The surface to cover is a sheet edge and the loop beside it, greasy in some places and positively charged in others. It belongs to a DUF1573 domain-containing protein from Gimesia, of which the sequence here may be a single domain. The binder is an antibody Fv, so two chains, VH and VL, share the work.

Nothing here is measured in a laboratory: the structures are modelled, and each effect is read from how favourably the structure prediction rates the interface.

Target: MVTSLDDADSETPHGGILTQILVSNHSSSLVRVVGFSARCSCIERLFDLPRVLAPGDEVALEVKIYLPLPEGGAPAIVFVEEGQTVWKRKVYFIQ

Starting binder, VH then VL: VH: EVQLVESGGGLVQPGGSLRLSCAASGYTITSSETHWVRQAPGKGLEWVGYNDLGVGIINYNEKFKGRFTISSDKSKNTAYLQMNSLRAEDTAVYYCSRGTYDAPLAYWGQGTLVTVSS VL: DIQMTQSPSSLSASVGDRVTITCRASQAIDDDLAWYQQKPGKAPKLLIYSVDNLETGVPSRFSGSGSGTDFTLTISSLQPEDFATYYCQEDISLMYTFGQGTKVEIK

Structure prediction before any mutation:
């Protein structure tokens, strides 16, 4: 999952860029977003966990991005539980 | 330079306990994943578990849940693997490894041998 | 759980040969696959991450390809230092499952 930053996106008074990670449940099972991992202070999580998605649901996970991004973009991981398995979904923020 | 050094291996009797250490240098363990992987003599690699201190996630291979515990000491930049109720089949070289977002096991220690034998 | 199956379990080849090792996942893992090399008595070494990205310092004779459930590690011209055991690993779940390994022996 790659999320591109738009220079025309909203800027906050504190210099961050507000954007979203869109998570869609295309499976036939209920899924839960149970974790979020970012190792750079350039990504600020603005959402609570867990988030539950029925089949066909979509959720927007709001984040704030502080430039400059690391070379190659700023990666994050969304942890998604389906049944007893936790899957990793990699997300990259690029300019 | 990133380095990981495992220690604490040795000979232990079945049913015993042992704590392995993974001393990290060249980075802080709070900025990375620390993985544990084992390899029984003549066998392949087996993932044991990991700790992501930055987000507070610990997960284990189900095979070891209840017997093995992963922890860390941030002030010593060291990760730990506490192994309890050891069995002969737990005899292996135990490695710690640093993961990155792109690469799960990018840096490895040299391993420490645990022998579980009467 | 995800099962990772490598083929062949072992092979012998001559210096200069092209060597191909396959890894099959029991479920789709998209681009979340890594390859490792392990020489006797040494820790494993990361070769390739995300299917086809060479780790820094890895010779360009190594390459990776594949998608979904079927993946391949290729050594374009085998060198004496390439005798080792090679492992694939999925990186899409919190199981981090390894393949069983492929031993490459140099004739």

Residues are numbered straight along each chain, not by an antibody scheme. On the target, F36, I77, F79, V86 and W87 offer greasy contact, while K88, R39 and K90 bring positive charge. In the starting model, VH reaches R39 with E33 and D52, and VL reaches K88 and K90 with D91 and D32. This binder is the first parent. Now, what happens when we change it?

## VH Y101E

Y101 sits in CDR-H3, packed against the target's R39, P75 and I77, and its backbone hydrogen-bonds to K90. The edit puts an acid there. A colleague thinks this mutant binds more poorly than the parent. Is that so?

Prediction: No, binding is comparable, and the parent stays. E101 gains a salt bridge with R39 and still packs on R39 and P75, but the I77 and K90 contacts go, as does the hydrogen bond from VH D102 to the target's Y92. Perhaps the new charge pairing offsets the lost aromatic contact.

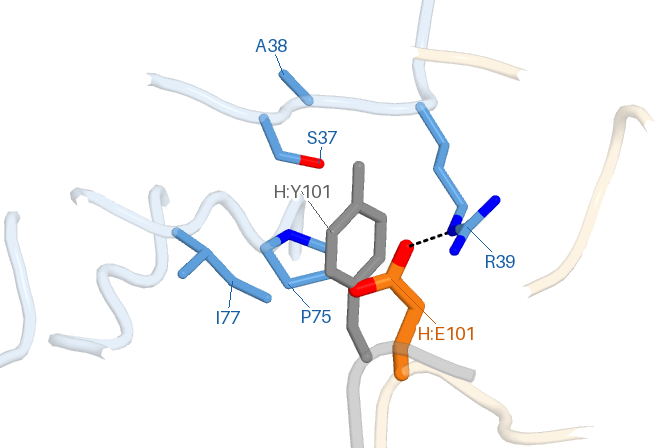
VH Y101E near target residues S37, R39, P75 and I77, with the old side chain gray, the new one orange and the target blue. These views use one predicted model apiece and draw its polar contacts as dashes; the text counts only contacts that most of the models share.

## VL I92Y

I92, in CDR-L3, packs on the target's W87, and its backbone pairs with that of K88. Is binding better after the edit to tyrosine, or not?

Prediction: Not better; it is worse, and the parent stays. The model no longer settles on a trustworthy pose, so there are no new contacts to read. Tyrosine is bulkier than isoleucine and carries a polar hydroxyl, which may suit this spot less well.

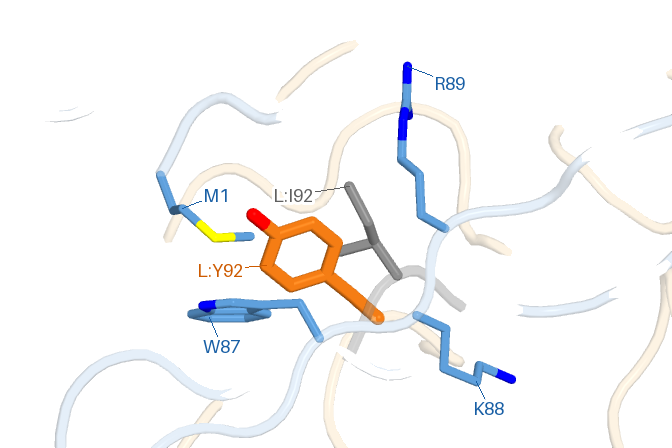
VL I92Y beside target residues W87, K88 and R89.

## VL L94Y

L94, also in CDR-L3, packs on F79, V86 and K88 of the target, and its backbone pairs with that of V86. Would a tyrosine here strengthen the grip?

Prediction: No, it weakens it by a large margin, and the parent stays. Again no dependable pose emerges. The likely trouble is size: a rigid ring replaces a compact, flexible, greasy side chain.

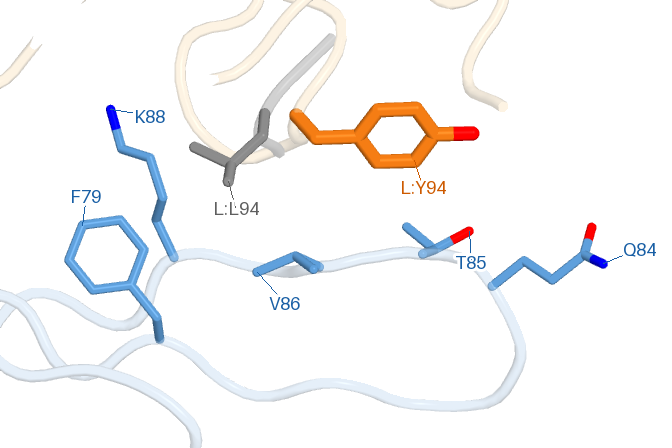
VL L94Y, laid onto the parent's pose, near target residues F79, V86 and K88.

## VH D102I

D102, in CDR-H3, hydrogen-bonds to the target's Y92. The edit swaps the acid for a greasy side chain. What outcome should we expect?

Prediction: Probably diminished binding, so the parent stays. The pose becomes uncertain, and no replacement contact can be trusted. Isoleucine's side chain cannot hydrogen-bond, which may be part of the cost.

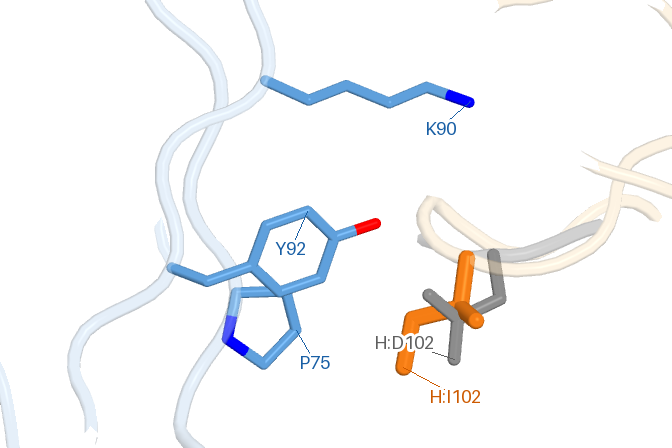
VH D102I near target residues P75, K90 and Y92.

## VH D52N

D52, in CDR-H2, forms a salt bridge with the target's R39. Asparagine is almost the same size but has no charge. Does this edit push the affinity up or down?

Prediction: Down, and far down; the parent stays. The model gives no reliable pose for the mutant. Since size hardly changes, the missing negative charge opposite R39 is the natural suspect.

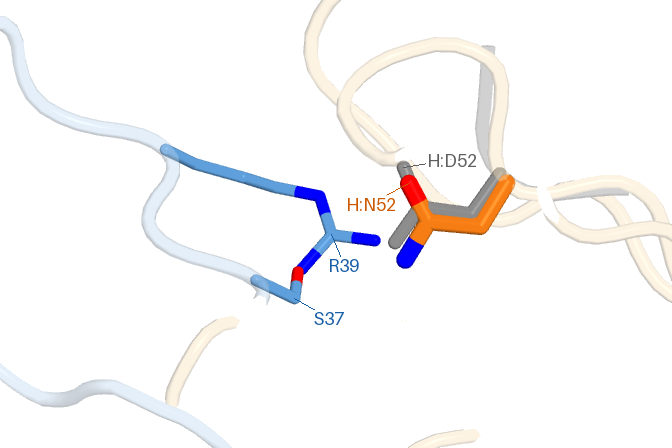
VH D52N, laid onto the parent's pose, near target residues S37 and R39.

## VH Y101F

Back to Y101, which packs on R39, P75 and I77 and whose backbone bonds to K90. This edit keeps the ring and removes only the hydroxyl. The colleague again expects weaker binding than the parent's. Do you agree?

Prediction: No, this mutant binds more strongly and becomes the new parent. F101 packs on the target's P75, A76, I77, K90 and Y92, and keeps its backbone hydrogen bond to K90. A plain greasy ring probably suits this patch better than one with a polar group.

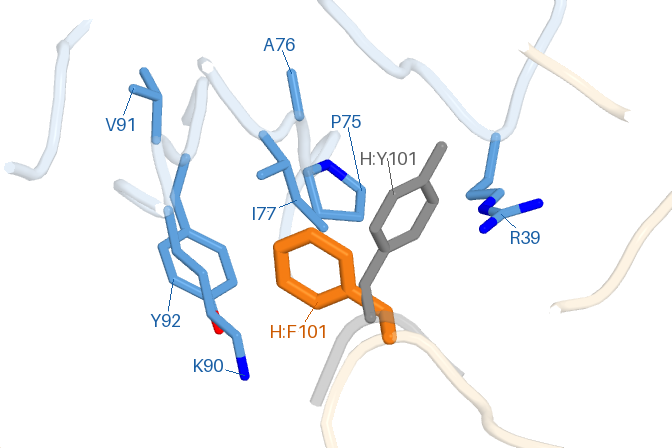
VH Y101F among target residues P75, A76, I77, K90 and Y92.

## VH S32Y

S32, in CDR-H1, has no steady contact with the target. The edit offers a large aromatic side chain instead. Is binding better, or not?

Prediction: Not better; it is about unchanged, and the parent stays. Y32 finds no steady contact either. Size alone seems to bring little where the side chain does not meet the target.

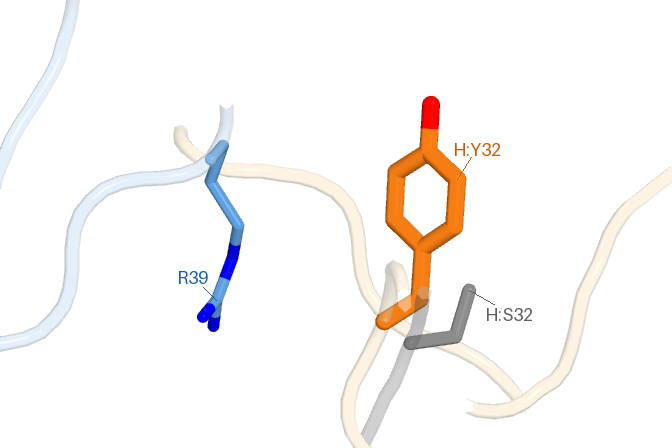
VH S32Y, with the nearest target residue, R39.

## VL D91E

D91, in CDR-L3, makes salt bridges with the target's K88 and K90. Glutamate keeps the charge on a longer arm. Would that strengthen the grip?

Prediction: No, binding stays roughly where it was, and so does the parent. E91 now only grazes K88, while VH D102 picks up a salt bridge with K90. That second acid may make up for the looser contact.

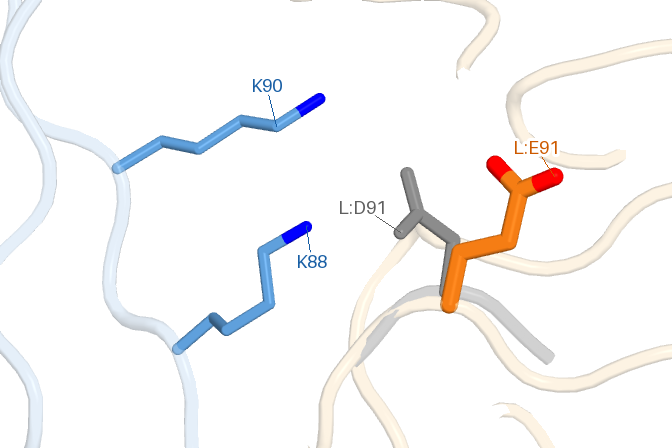
VL D91E near target residues K88 and K90.

## VL L94K

L94 still packs on F79, V86 and K88, with its backbone paired to V86. This edit replaces its greasy side chain with a long, positively charged one. What is the expected outcome?

Prediction: Probably diminished binding, and the parent stays. No dependable pose appears. Lysine is a poor partner for F79 and V86, and its charge would repel that of K88.

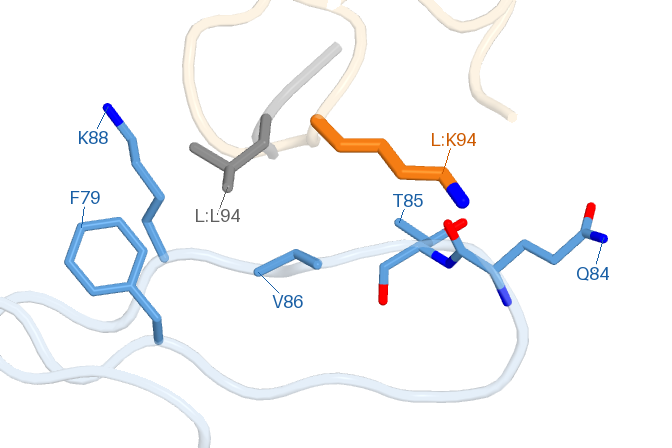
VL L94K, laid onto the parent's pose, near target residues F79, V86 and K88.

## VL S93T

S93, in CDR-L3, makes only faint contact with the target's T85, V86, W87 and K88. Threonine adds one methyl group. Does the affinity go up or down?

Prediction: Up, and the mutant becomes the new parent. T93 packs on T85 and W87. The extra methyl plausibly gives a small side chain just enough greasy surface to meet them.

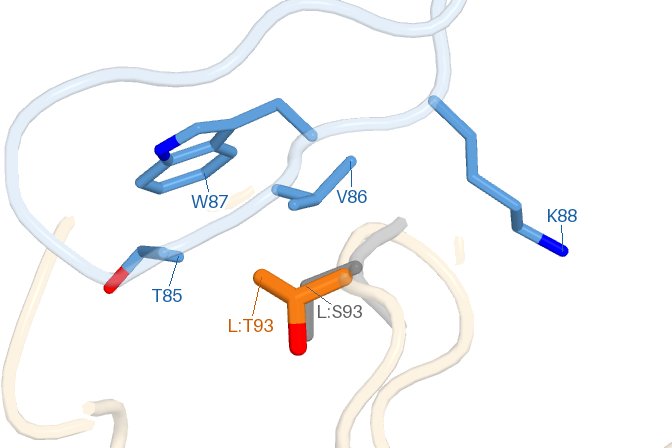
VL S93T near target residues T85, V86, W87 and K88.

## VH F101N

F101 now packs on R39, P75, A76, I77, K90 and Y92 of the target, with a backbone hydrogen bond to K90. The edit trades the ring for a small polar side chain. The colleague says this mutant binds more poorly than the parent. True?

Prediction: Yes, the colleague is right, and the parent stays. N101 packs only on R39 and P75, and the bond to K90 is gone. A short polar side chain probably cannot cover what the ring covers.

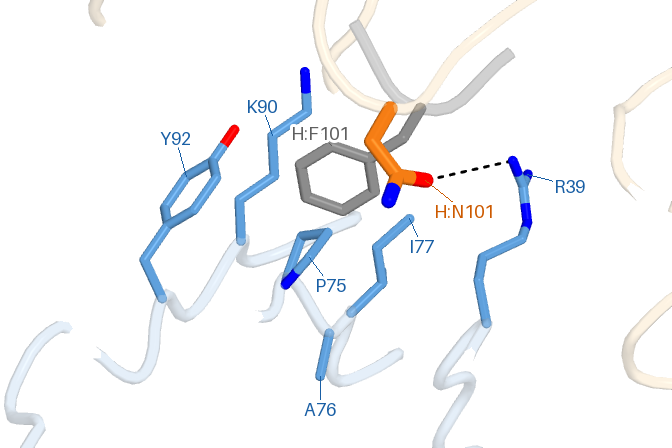
VH F101N among target residues R39, P75, I77, K90 and Y92.

## VH Y50V

Y50, in CDR-H2, just brushes the target's F79. Valine is smaller and has no ring. Is binding better after this edit, or not?

Prediction: Not better; essentially unchanged, so the parent stays. V50 has no steady contact with the target. The tyrosine was contributing little there, so little is lost.

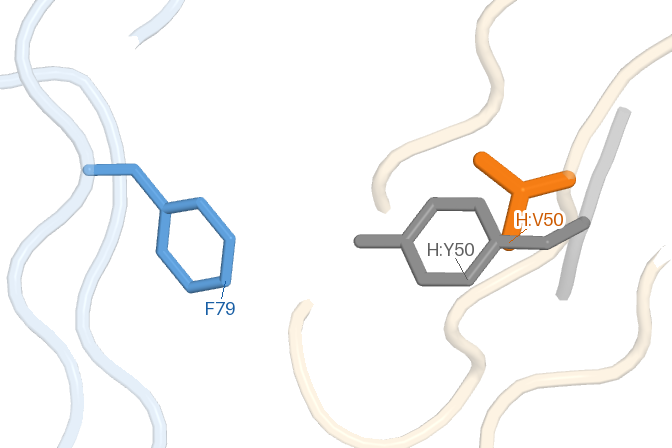
VH Y50V, with target residue F79.

## VH G54K

G54, in CDR-H2, has no side chain and no steady contact with the target. The edit adds a long one ending in a positive charge. Would it strengthen the grip?

Prediction: Yes, by a large margin, and the mutant becomes the new parent. K54's side chain hydrogen-bonds to the backbone of the target's A38. Other contacts shift too: F101 now also packs on S37 and A38 but loses its backbone bond to K90, and R39 pairs with D102 instead of E33 and D52. Lysine's reach probably helps, though its share cannot be separated from that of the rearrangement.

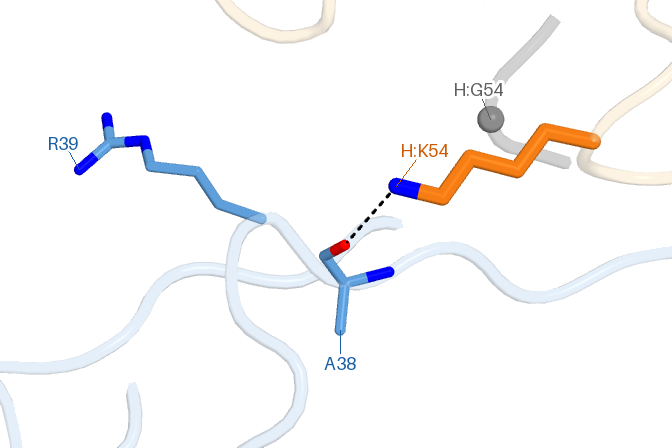
VH G54K near target residues A38 and R39.

## VH V55I

V55, next door in CDR-H2, packs on the target's S37 and F79. Isoleucine is one carbon larger. What should we expect?

Prediction: Probably unchanged binding, and the parent stays. I55 packs on the same two residues, while VL Y96 no longer packs on K88. The added carbon seems to find nothing new to touch.

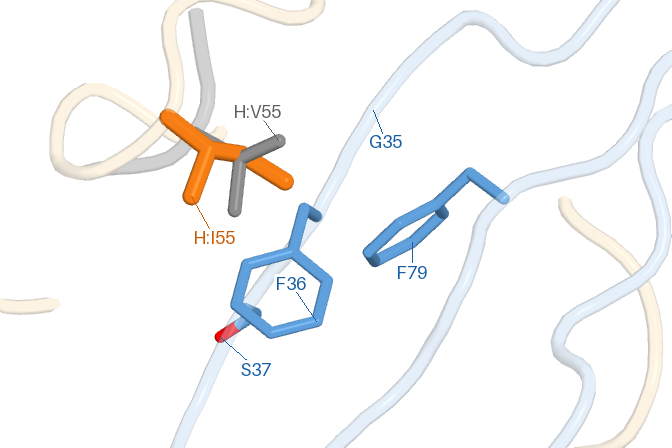
VH V55I near target residues F36, S37 and F79.

## VH D102H

D102 now holds the salt bridge with the target's R39. The edit replaces this acid with histidine. Up or down?

Prediction: Down, and far down; the parent stays. H102 packs on Y92. E33 and D52 recover their salt bridges with R39, and F101 regains its backbone bond to K90 but loses S37 and A38. Histidine cannot supply the negative charge R39 favours, yet with other acids stepping in, the contacts do not fully explain so large a drop.

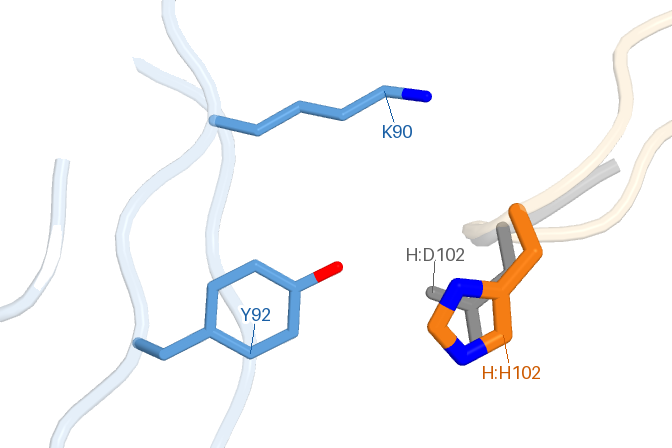
VH D102H near target residues K90 and Y92, with the old binder laid onto the new pose.

## VH A103I

A103, in CDR-H3, has no steady contact with the target. The edit makes it larger and greasier. The colleague expects a weaker binder than the parent. Is that right?

Prediction: No, binding is comparable, and the parent stays. I103 makes no steady contact either, though D102 now packs on R39 as well. A greasy side chain with no target surface to meet has little to offer.

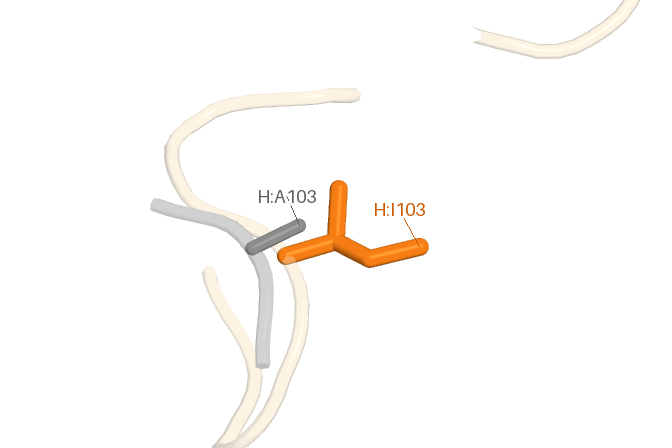
VH A103I, where no target residue lies close enough to be drawn.

## What this target wants

The best design overall carries three edits, VH Y101F, VL S93T and VH G54K, and is predicted to bind far better than the starting binder.

Final binder, VH then VL: VH: EVQLVESGGGLVQPGGSLRLSCAASGYTITSSETHWVRQAPGKGLEWVGYNDLKVGIINYNEKFKGRFTISSDKSKNTAYLQMNSLRAEDTAVYYCSRGTFDAPLAYWGQGTLVTVSS VL: DIQMTQSPSSLSASVGDRVTITCRASQAIDDDLAWYQQKPGKAPKLLIYSVDNLETGVPSRFSGSGSGTDFTLTISSLQPEDFATYYCQEDITLMYTFGQGTKVEIK

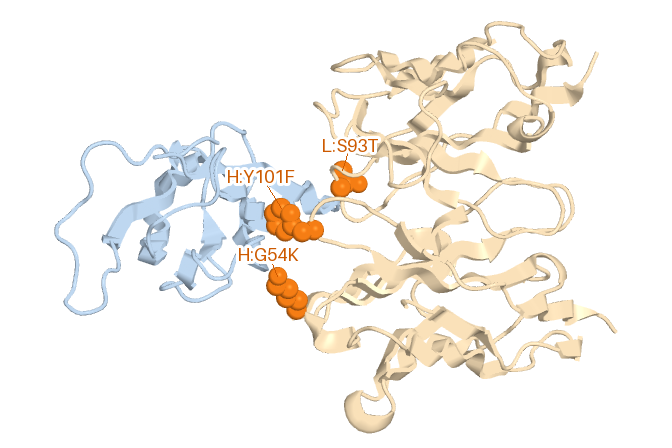
The whole modelled complex, target pale blue and binder pale orange, with the side chains that differ from the start as orange spheres.

So what do the predictions favor? At VH 101, a greasy ring over P75, A76 and I77: phenylalanine beats tyrosine, glutamate merely matches tyrosine, and asparagine falls short of phenylalanine. At VH 54, a lysine that reaches the backbone of A38, although the contacts that shift with it may share the credit.

R39, K88 and K90 call for acids. Keep D102 in VH, where both isoleucine and histidine do worse. Keep D52 too, with some doubt: its loss is costly in the starting binder, but it no longer pairs with R39 in the final model. At VL 91, either acid serves.

Along VL CDR-L3, keep isoleucine at 92 and leucine at 94, and prefer threonine to serine at 93. Avoid tyrosine at 92 or 94, and lysine at 94. VH 55 accepts valine or isoleucine alike.

And where should we not expect much? At VH 32, 50 and 103, where the side chains tried find little or nothing of the target to hold.